Mutational analysis of a minibinder against a response regulator transcription factor

The target is a response regulator transcription factor from the Terrabacteria group, possibly a single domain of it.

Target sequence: MPCLLRGAAPQPINPGAVTQPEELSPSELRVLRHLPTNLTRPEIARALYVSINTINTHIRNVYSKLGAHDRSSAVQCARELGLLSTRLSGTSPK

Starting minibinder sequence: PEELVREFSRPVRTSPGWREAAQNVYDFMMNMGYTDLARRMRAAIESGDKAELVRVYREYQRALAAQ

Folding the sequences together gives this model.
């Protein structure tokens, strides 16, 4: 199940405020990192302090950029690309 | 909406993780196209102006509700 994102050339982006890595924006990466958890979409929205509509839009964009059709394939693709750093506690600075 | 503002405001005012909470919201503001609010949020994060963070977040939530 190769991820579309892995094989693509860097996409042309405008310089400046646009995200630089691979094509997922920082907010999309934050949403992606919640997908392996058992949190529902409303729970993710609350954890990130945004509306449910914002989360739904971001999940759709993440799936599209990864070439995924569902949550489990998106999570698998993200792990293969190293986007889910495996820092399970995000608050452990050590 | 007001409860969400209160939930954001608590970590911003009282938590050592307030920069992370504000950065999360900044990233979403940029992705949603609220770039003027996002620039204010970024400036407040850099200066440590927590009151401005809360003001910008309130404006963001009101703008979302007005759509």
């Amino acid at each position: 199940m190769p991820c579309l994102l892995r094989g693509a050339a860097p996409q042309p982006i405008n310089p400046g405020a646009v995200t630089q890595p691979e094509e997922l924006s920082p907010s999309e990466l934050r949403v992606l990192r919640h997908l392996p958890t058992n949190l529902t979409r409303p729970e993710i929205a609350r954890a990130l302090y945004v509306s449910i509509n914002t989360i739904n839009t971001h999940i759709r964009n993440v799936y599209s950029k990864l070439g995924a059709h569902d949550r489990s394939s998106a999570v698998q693709c993200a792990r293969e690309l190293g986007l889910l750093s495996t820092r399970l506690s995000g608050t452990s600075p050590k | 909406p007001e409860e969400l503002v209160r939930e954001f405001s608590r970590p911003v005012r009282t938590s050592p993780g307030w920069r992370e909470a504000a950065q999360n919201v900044y990233d979403f503001m940029m992705n949603m196209g609220y770039t003027d609010l996002a620039r204010r949020m970024r400036a407040a994060i850099e200066s440590g102006d927590k009151a401005e963070l809360v003001r910008v977040y309130r404006e963001y939530q009101r703008a979302l509700a007005a759509q």

All structures and changes in binding described here come from prediction, not from measurement.

(1) Here the binder mutations E3R, D27P, M32R and Y57R are examined together. Predicted binding is diminished, and the starting design remains the incumbent. Originally, binder D27 forms a salt bridge with target R30, and binder Y57 rests against target Y49 and hydrogen-bonds to its backbone; binder E3 and M32 make little or no contact. The mutant cannot be placed reliably on the target. Losing those interactions, or distorting helix 2 with proline, could be responsible.

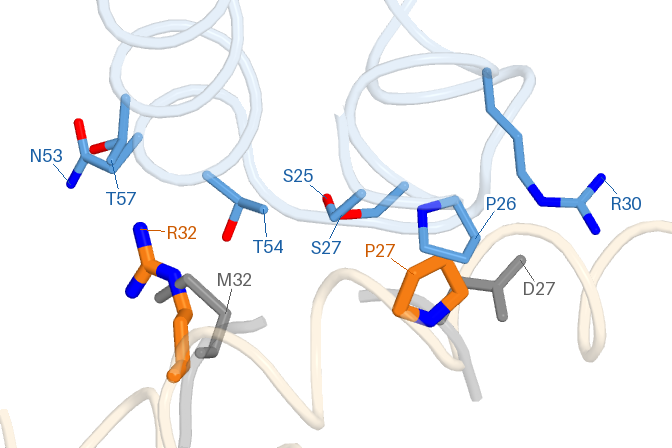
D27P and M32R overlaid on the earlier pose near target P26, S27, R30 and T54, with old side chains gray, new ones orange and target residues blue. In every panel, a dashed line is a polar contact in that particular model; a bond that most other predictions lack is treated as absent in the text.

(2) The double mutant N24T/N31D is classified by prediction as strongly affinity-enhancing and becomes the incumbent. In binder helix 2, T24 keeps the asparagine's hydrogen bond and packing with target R30 and adds contact with target L48. Binder D31 retains hydrogen bonds to target S25 and H58 and gains one to S27, despite the like charge of target E28 nearby. A carboxylate plausibly suits this cluster of donors, and threonine's methyl group suits the leucine, but their contributions cannot be separated.

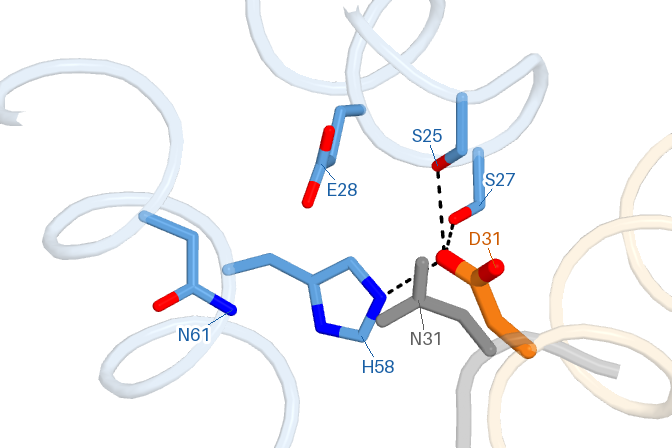
N31D with target S25, S27, E28, H58 and N61.

(3) The predicted effect of E7R on target engagement is a large reduction relative to the incumbent. Binder E7, in helix 1, only grazes target R46 and Y49. The arginine lies against R46, so a potentially attractive charge pairing becomes a presumably repulsive one. Elsewhere, binder F28 gains contact with target I55, while binder D27 loses its packing with target R30.

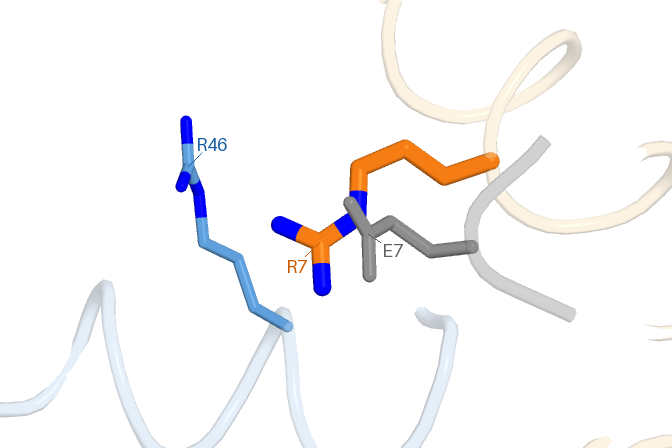
E7R beside target R46.

(4) It is L64E whose consequences are reported here: predicted binding worsens. Binder L64, in helix 4, has no persistent target contact, whereas the glutamate hydrogen-bonds to target S51 and T54. Target Y49 gains binder L4 as a neighbor but loses binder F8 and P11, and binder D27 no longer rests against target R30. These losses may outweigh the new bonds.

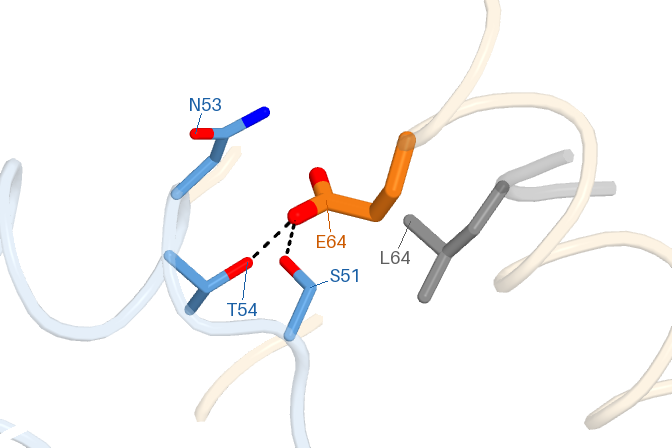
L64E with target S51, N53 and T54.

(5) The D31Y variant is expected to bind the target far worse. The incumbent's aspartate hydrogen-bonds to target S25, S27 and H58, and with tyrosine no dependable binding geometry emerges. A bulky aromatic ring probably cannot fit a polar site that accommodates the short aspartate and asparagine.

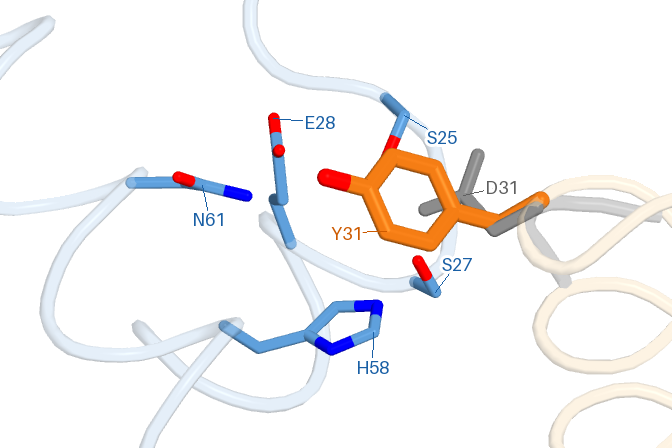
D31Y overlaid on the earlier pose, with target S25, S27, E28 and H58.

(6) Here L4V, Q23H, Y57L and Y60N are examined. Modelled binding is greatly diminished. In the incumbent, binder L4 lies against target V50 and S51, and binder Y57 engages target Y49, while binder Q23 and Y60 are marginal. The mutant's placement is uncertain. Valine has less reach, and leucine lacks tyrosine's hydrogen-bonding hydroxyl, so either change could contribute.

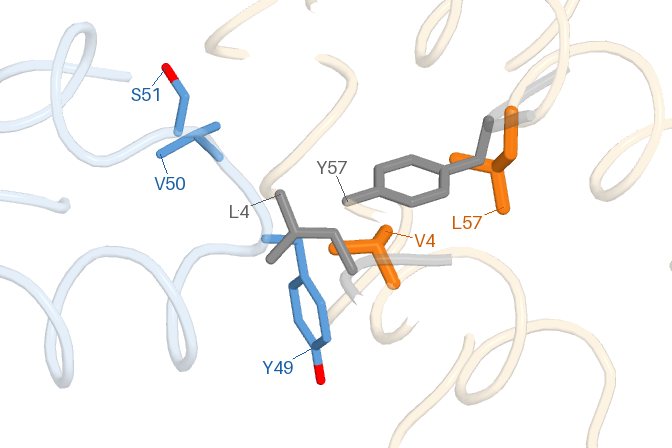
L4V and Y57L with target Y49, V50 and S51.

(7) The mutant E3D/D31Y is predicted to be strongly affinity-reducing. Binder E3 only brushes target R46, whereas binder D31 supplies the hydrogen bonds around target S25 and H58. No convincing complex is obtained. Design 5 shows that D31Y suffices for such a loss, leaving the effect of E3D unknown.

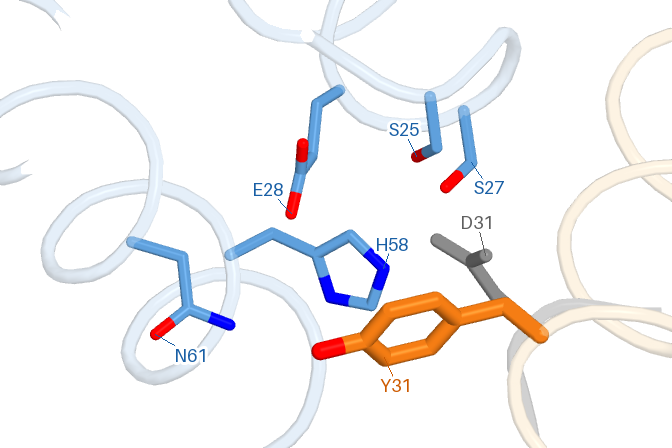
D31Y superposed on the earlier pose beside target S25, S27, E28 and H58.

(8) With F8L, computed target engagement is greatly reduced relative to the incumbent. Binder F8, in helix 1, sits against target Y49. Leucine makes no lasting contact, and binder P11 also loses its hold on Y49. The larger aromatic side chain appears to keep this part of the helix against the tyrosine in a way that hydrophobicity alone does not.

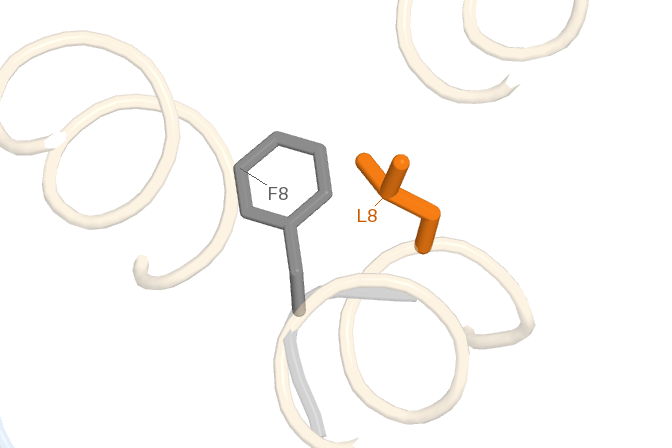
F8L with the old binder overlaid on the new pose and no target residue close enough to draw.

(9) The consequences of E7L, E20D, F28W and D31E are reported together: predicted binding worsens sharply. Binder E7 and E20 are peripheral in the incumbent, but binder F28, in helix 2, nestles among target S27, V31, L48, V50, T54 and H58. The mutant has no reliable bound arrangement. Tryptophan may overfill this pocket, and glutamate may overshoot the partners of binder D31, although neither change is isolated.

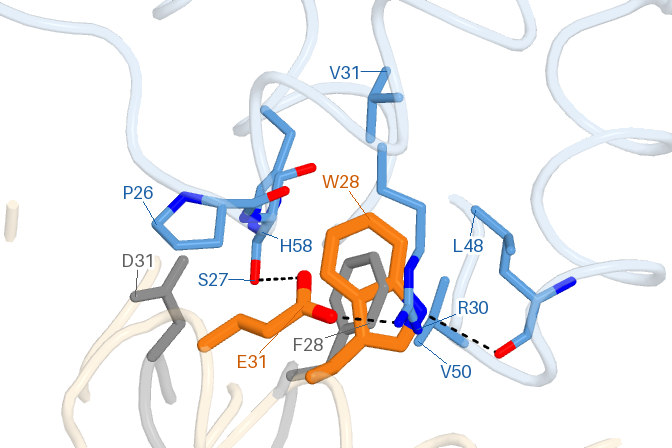
F28W and D31E with target S27, R30, V31, L48, V50 and H58.

(10) As for the E7N variant, it is predicted to bind far worse. The glancing contacts of binder E7 with target R46 and Y49 disappear. Binder F8 and P11 also part from Y49, and binder D27 loses packing with target R30. Because neutral asparagine and positive arginine both fare badly, loss of the negative charge is a likelier common cause than repulsion alone.

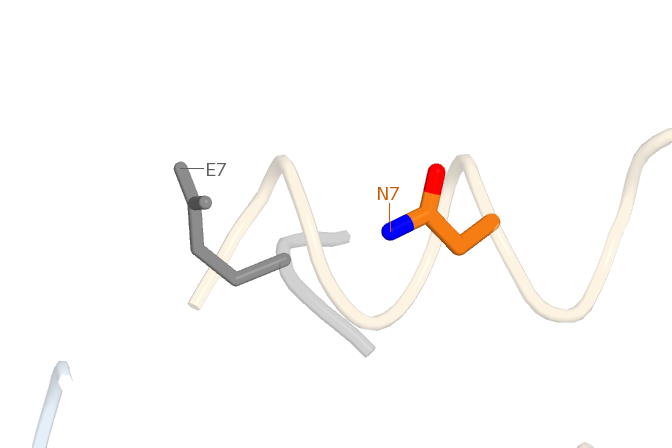
E7N with the old binder overlaid on the new pose and no target residue within drawing range.

(11) Here P11V is examined. Predicted binding is enhanced, and this design becomes the incumbent. Both proline and valine at this helix 1 position contact target Y49, and binder L4 now joins them on that ring. Valine restores a backbone amide hydrogen while remaining nonpolar, which may give a more regular helix that seats better against the tyrosine.

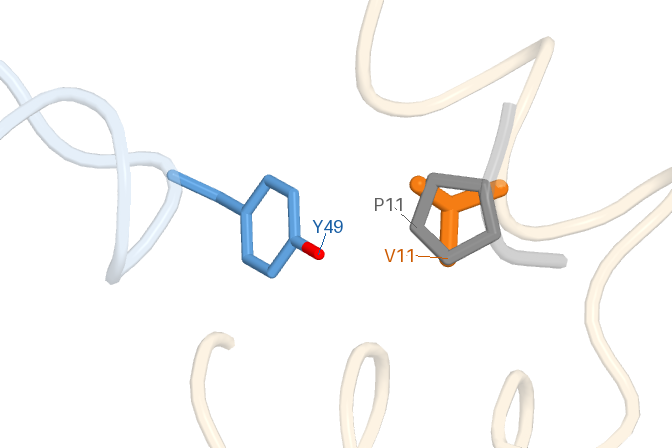
P11V beside target Y49.

(12) The mutant V11Q/T24F/F28N/Q61F is computed to be strongly affinity-reducing. In the incumbent, binder V11 contacts target Y49, which binder Q61 only skims; binder T24 engages target R30 and L48; and binder F28 fills its pocket. The new contacts cannot be assigned with confidence. A small, polar asparagine in that largely nonpolar pocket is one plausible cause among several.

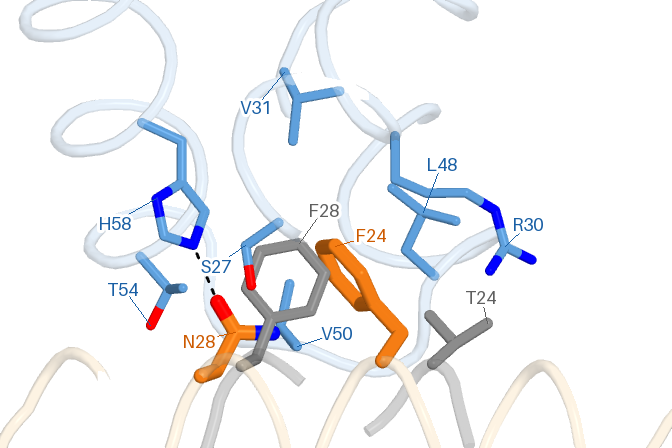
F28N and T24F with target R30, V31, L48, V50 and H58.

(13) The modelled effect of F28L on target engagement is a large reduction. Binder F28 reaches from target V31, L48 and V50 across to S27, T54 and H58, whereas the leucine mutant finds no well-defined position on the target. This single mutation preserves hydrophobicity, suggesting that the pocket also depends on the size and flat shape of the ring.

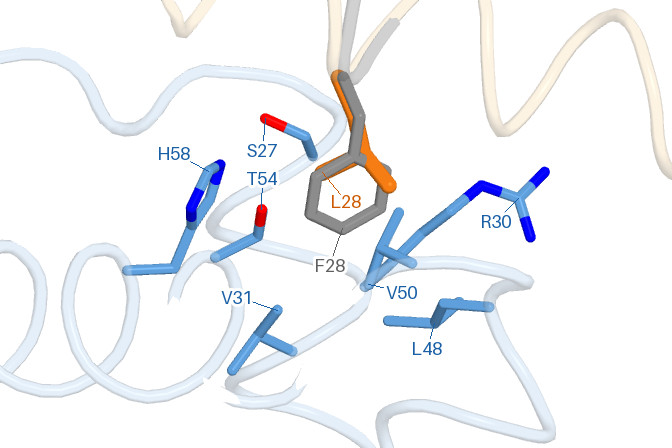
F28L among target S27, V31, L48, V50, T54 and H58.

(14) For E7R, F8M, A21M and M32L together, the predicted consequence is that binding worsens substantially. Both new methionines preserve contact with target Y49, and binder L32 keeps contact with target T54 while adding H58. However, the salt bridge that binder E7 makes with target R46 in this incumbent gives way to adjacent positive charges. Design 3 makes that reversal a likely contributor, though the other mutations may also cost something.

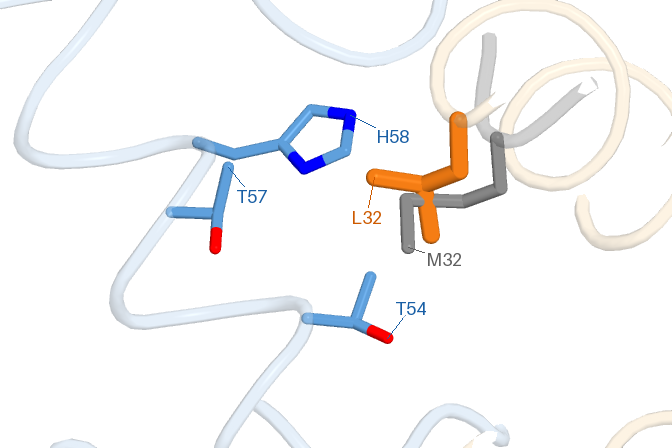
M32L with target T54, T57 and H58.

(15) The E20R/F28T variant is expected to bind much less well. In the incumbent, binder E20 forms a salt bridge with target R30, and binder F28 occupies the adjoining pocket. No trustworthy pose results for the mutant. Arginine would oppose the charge of R30 and threonine would leave much of the pocket empty, so both may contribute.

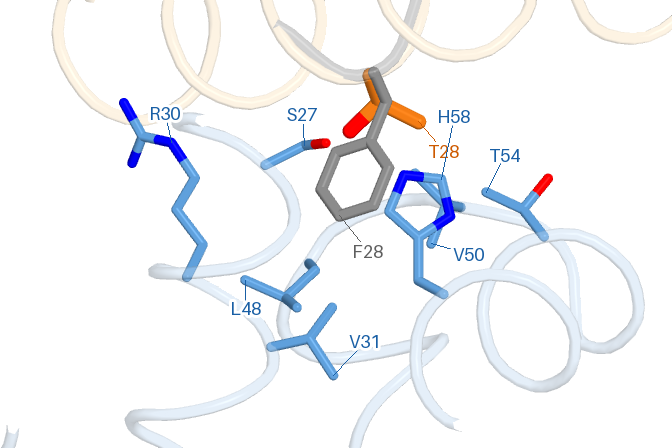
F28T overlaid on the earlier pose among target V31, L48, V50, T54 and H58.

(16) Here T24N and F28D are examined. Predicted binding is severely diminished. Binder N24 keeps its interactions with target R30 but not L48. Binder D28 hydrogen-bonds to target H58 and makes a backbone hydrogen bond with S27, yet of the ring's packing partners it retains only V50. Binder D27 and D31 gain contacts, while binder L4 leaves target Y49. The added polar bonds apparently cannot replace the buried ring.

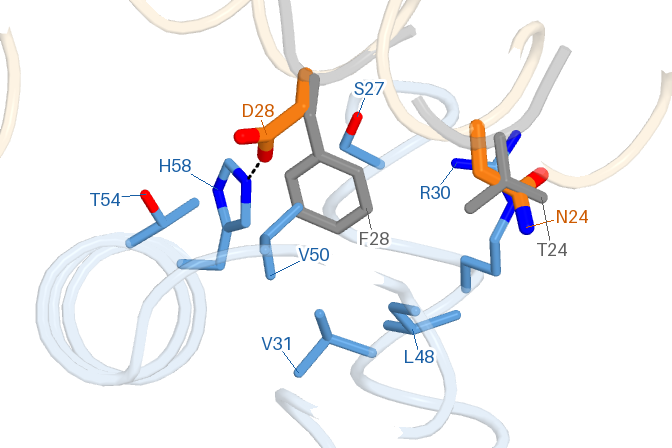
F28D and T24N with target S27, R30, L48, V50 and H58.

(17) The mutant L53I is classified by prediction as affinity-enhancing and becomes the incumbent. Neither leucine nor isoleucine at this helix 4 position touches the target consistently, so the contacts do not explain the gain. An effect on the binder's internal packing is possible.

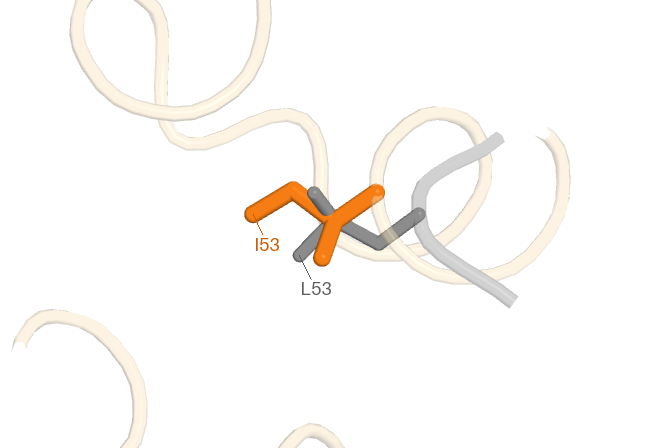
L53I, with no target residue near enough to draw.

(18) With T35H, predicted target engagement is comparable to that of the incumbent, which is retained. Binder position 35 lies in helix 3 and has no sustained target contact with either side chain, consistent with a site outside the interface.

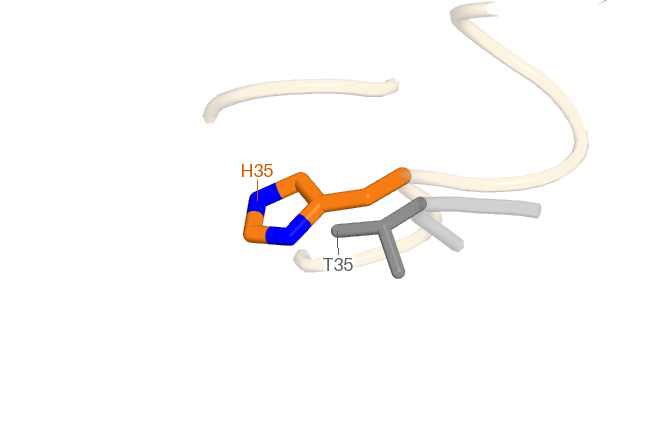
T35H, with no target residue within drawing range.

(19) It is T24W, Y26R, Q61R and L64E whose joint consequences are reported here: predicted binding improves, and the design becomes the incumbent. Binder W24 keeps contact with target R30 and L48, reaches Y49, and exchanges threonine's hydrogen bond to R30 for one to the L48 backbone. Binder E64 gains hydrogen bonds to target S51 and T54. Binder position 26 remains out of steady contact, and position 61 shifts its light touch from target Y49 to V50 and S51. Elsewhere, binder D27 and F28 gain backbone hydrogen bonds with target S27, and binder L4 meets target R46. Binder V11 and A21 leave Y49, and D27 leaves target P26. The broad indole may take over coverage of Y49, but no single mutation can be credited, and L64E alone is unfavorable in design 4.

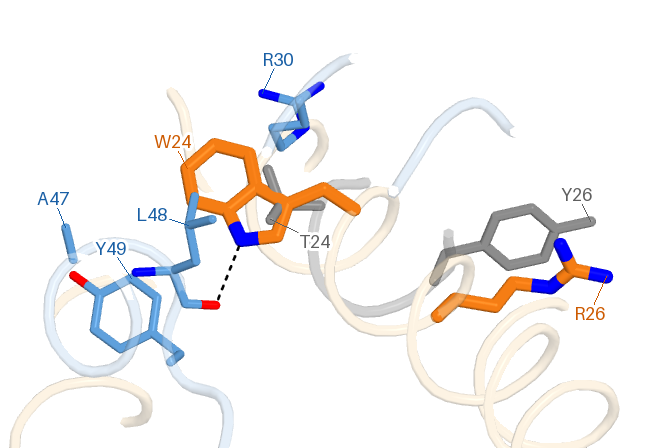
T24W and Y26R with target R30, A47, L48 and Y49.

Design 19 is the best overall. It carries P11V, N24W, Y26R, N31D, L53I, Q61R and L64E relative to the start, and is predicted to bind far better, with a confidently modelled interface.

Final sequence: PEELVREFSRVVRTSPGWREAAQWVRDFMMDMGYTDLARRMRAAIESGDKAEIVRVYREYRRAEAAQ

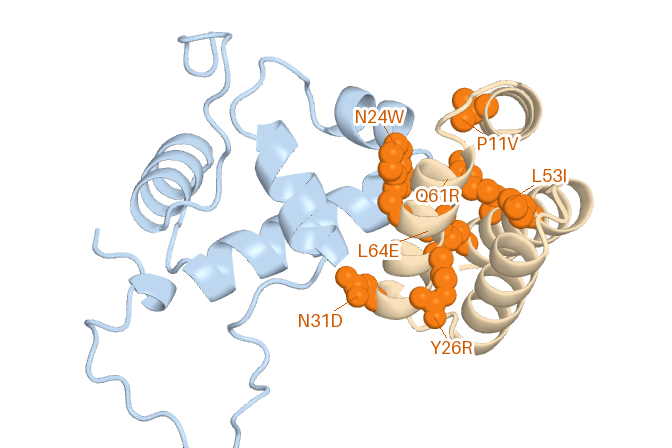
The final complex, with the target pale blue, the binder pale orange and side chains that differ from the start as orange spheres.

The predictions favor an interface centered on binder helix 2. Position 28 calls for phenylalanine in the pocket lined by target V31, L48, V50, T54 and H58. Position 31 suits a short hydrogen-bond acceptor, aspartate in the best design, facing target S25 and H58. At position 24, threonine and tryptophan both span target R30 and L48, although each is favored only in combination with other mutations.

Around this center, the favored designs cover target Y49 with nonpolar and aromatic side chains, notably binder L4, F8 and Y57. They keep acidic residues at binder position 7, near target R46, and at positions 20 and 27, near target R30; E7 appears to matter even when its contact is faint. Binder V11 and I53 each improve predicted binding when introduced singly, whereas E64 is supported only alongside its companion mutations.

The predictions disfavor replacing either binder F8 or F28 with leucine, placing tyrosine at position 31, and neutralizing or reversing the charge at position 7. Combinations that put a polar residue or tryptophan at position 28, or that remove Y57, also fare poorly. New hydrogen bonds should not be assumed to compensate for lost packing in the pocket or around target Y49.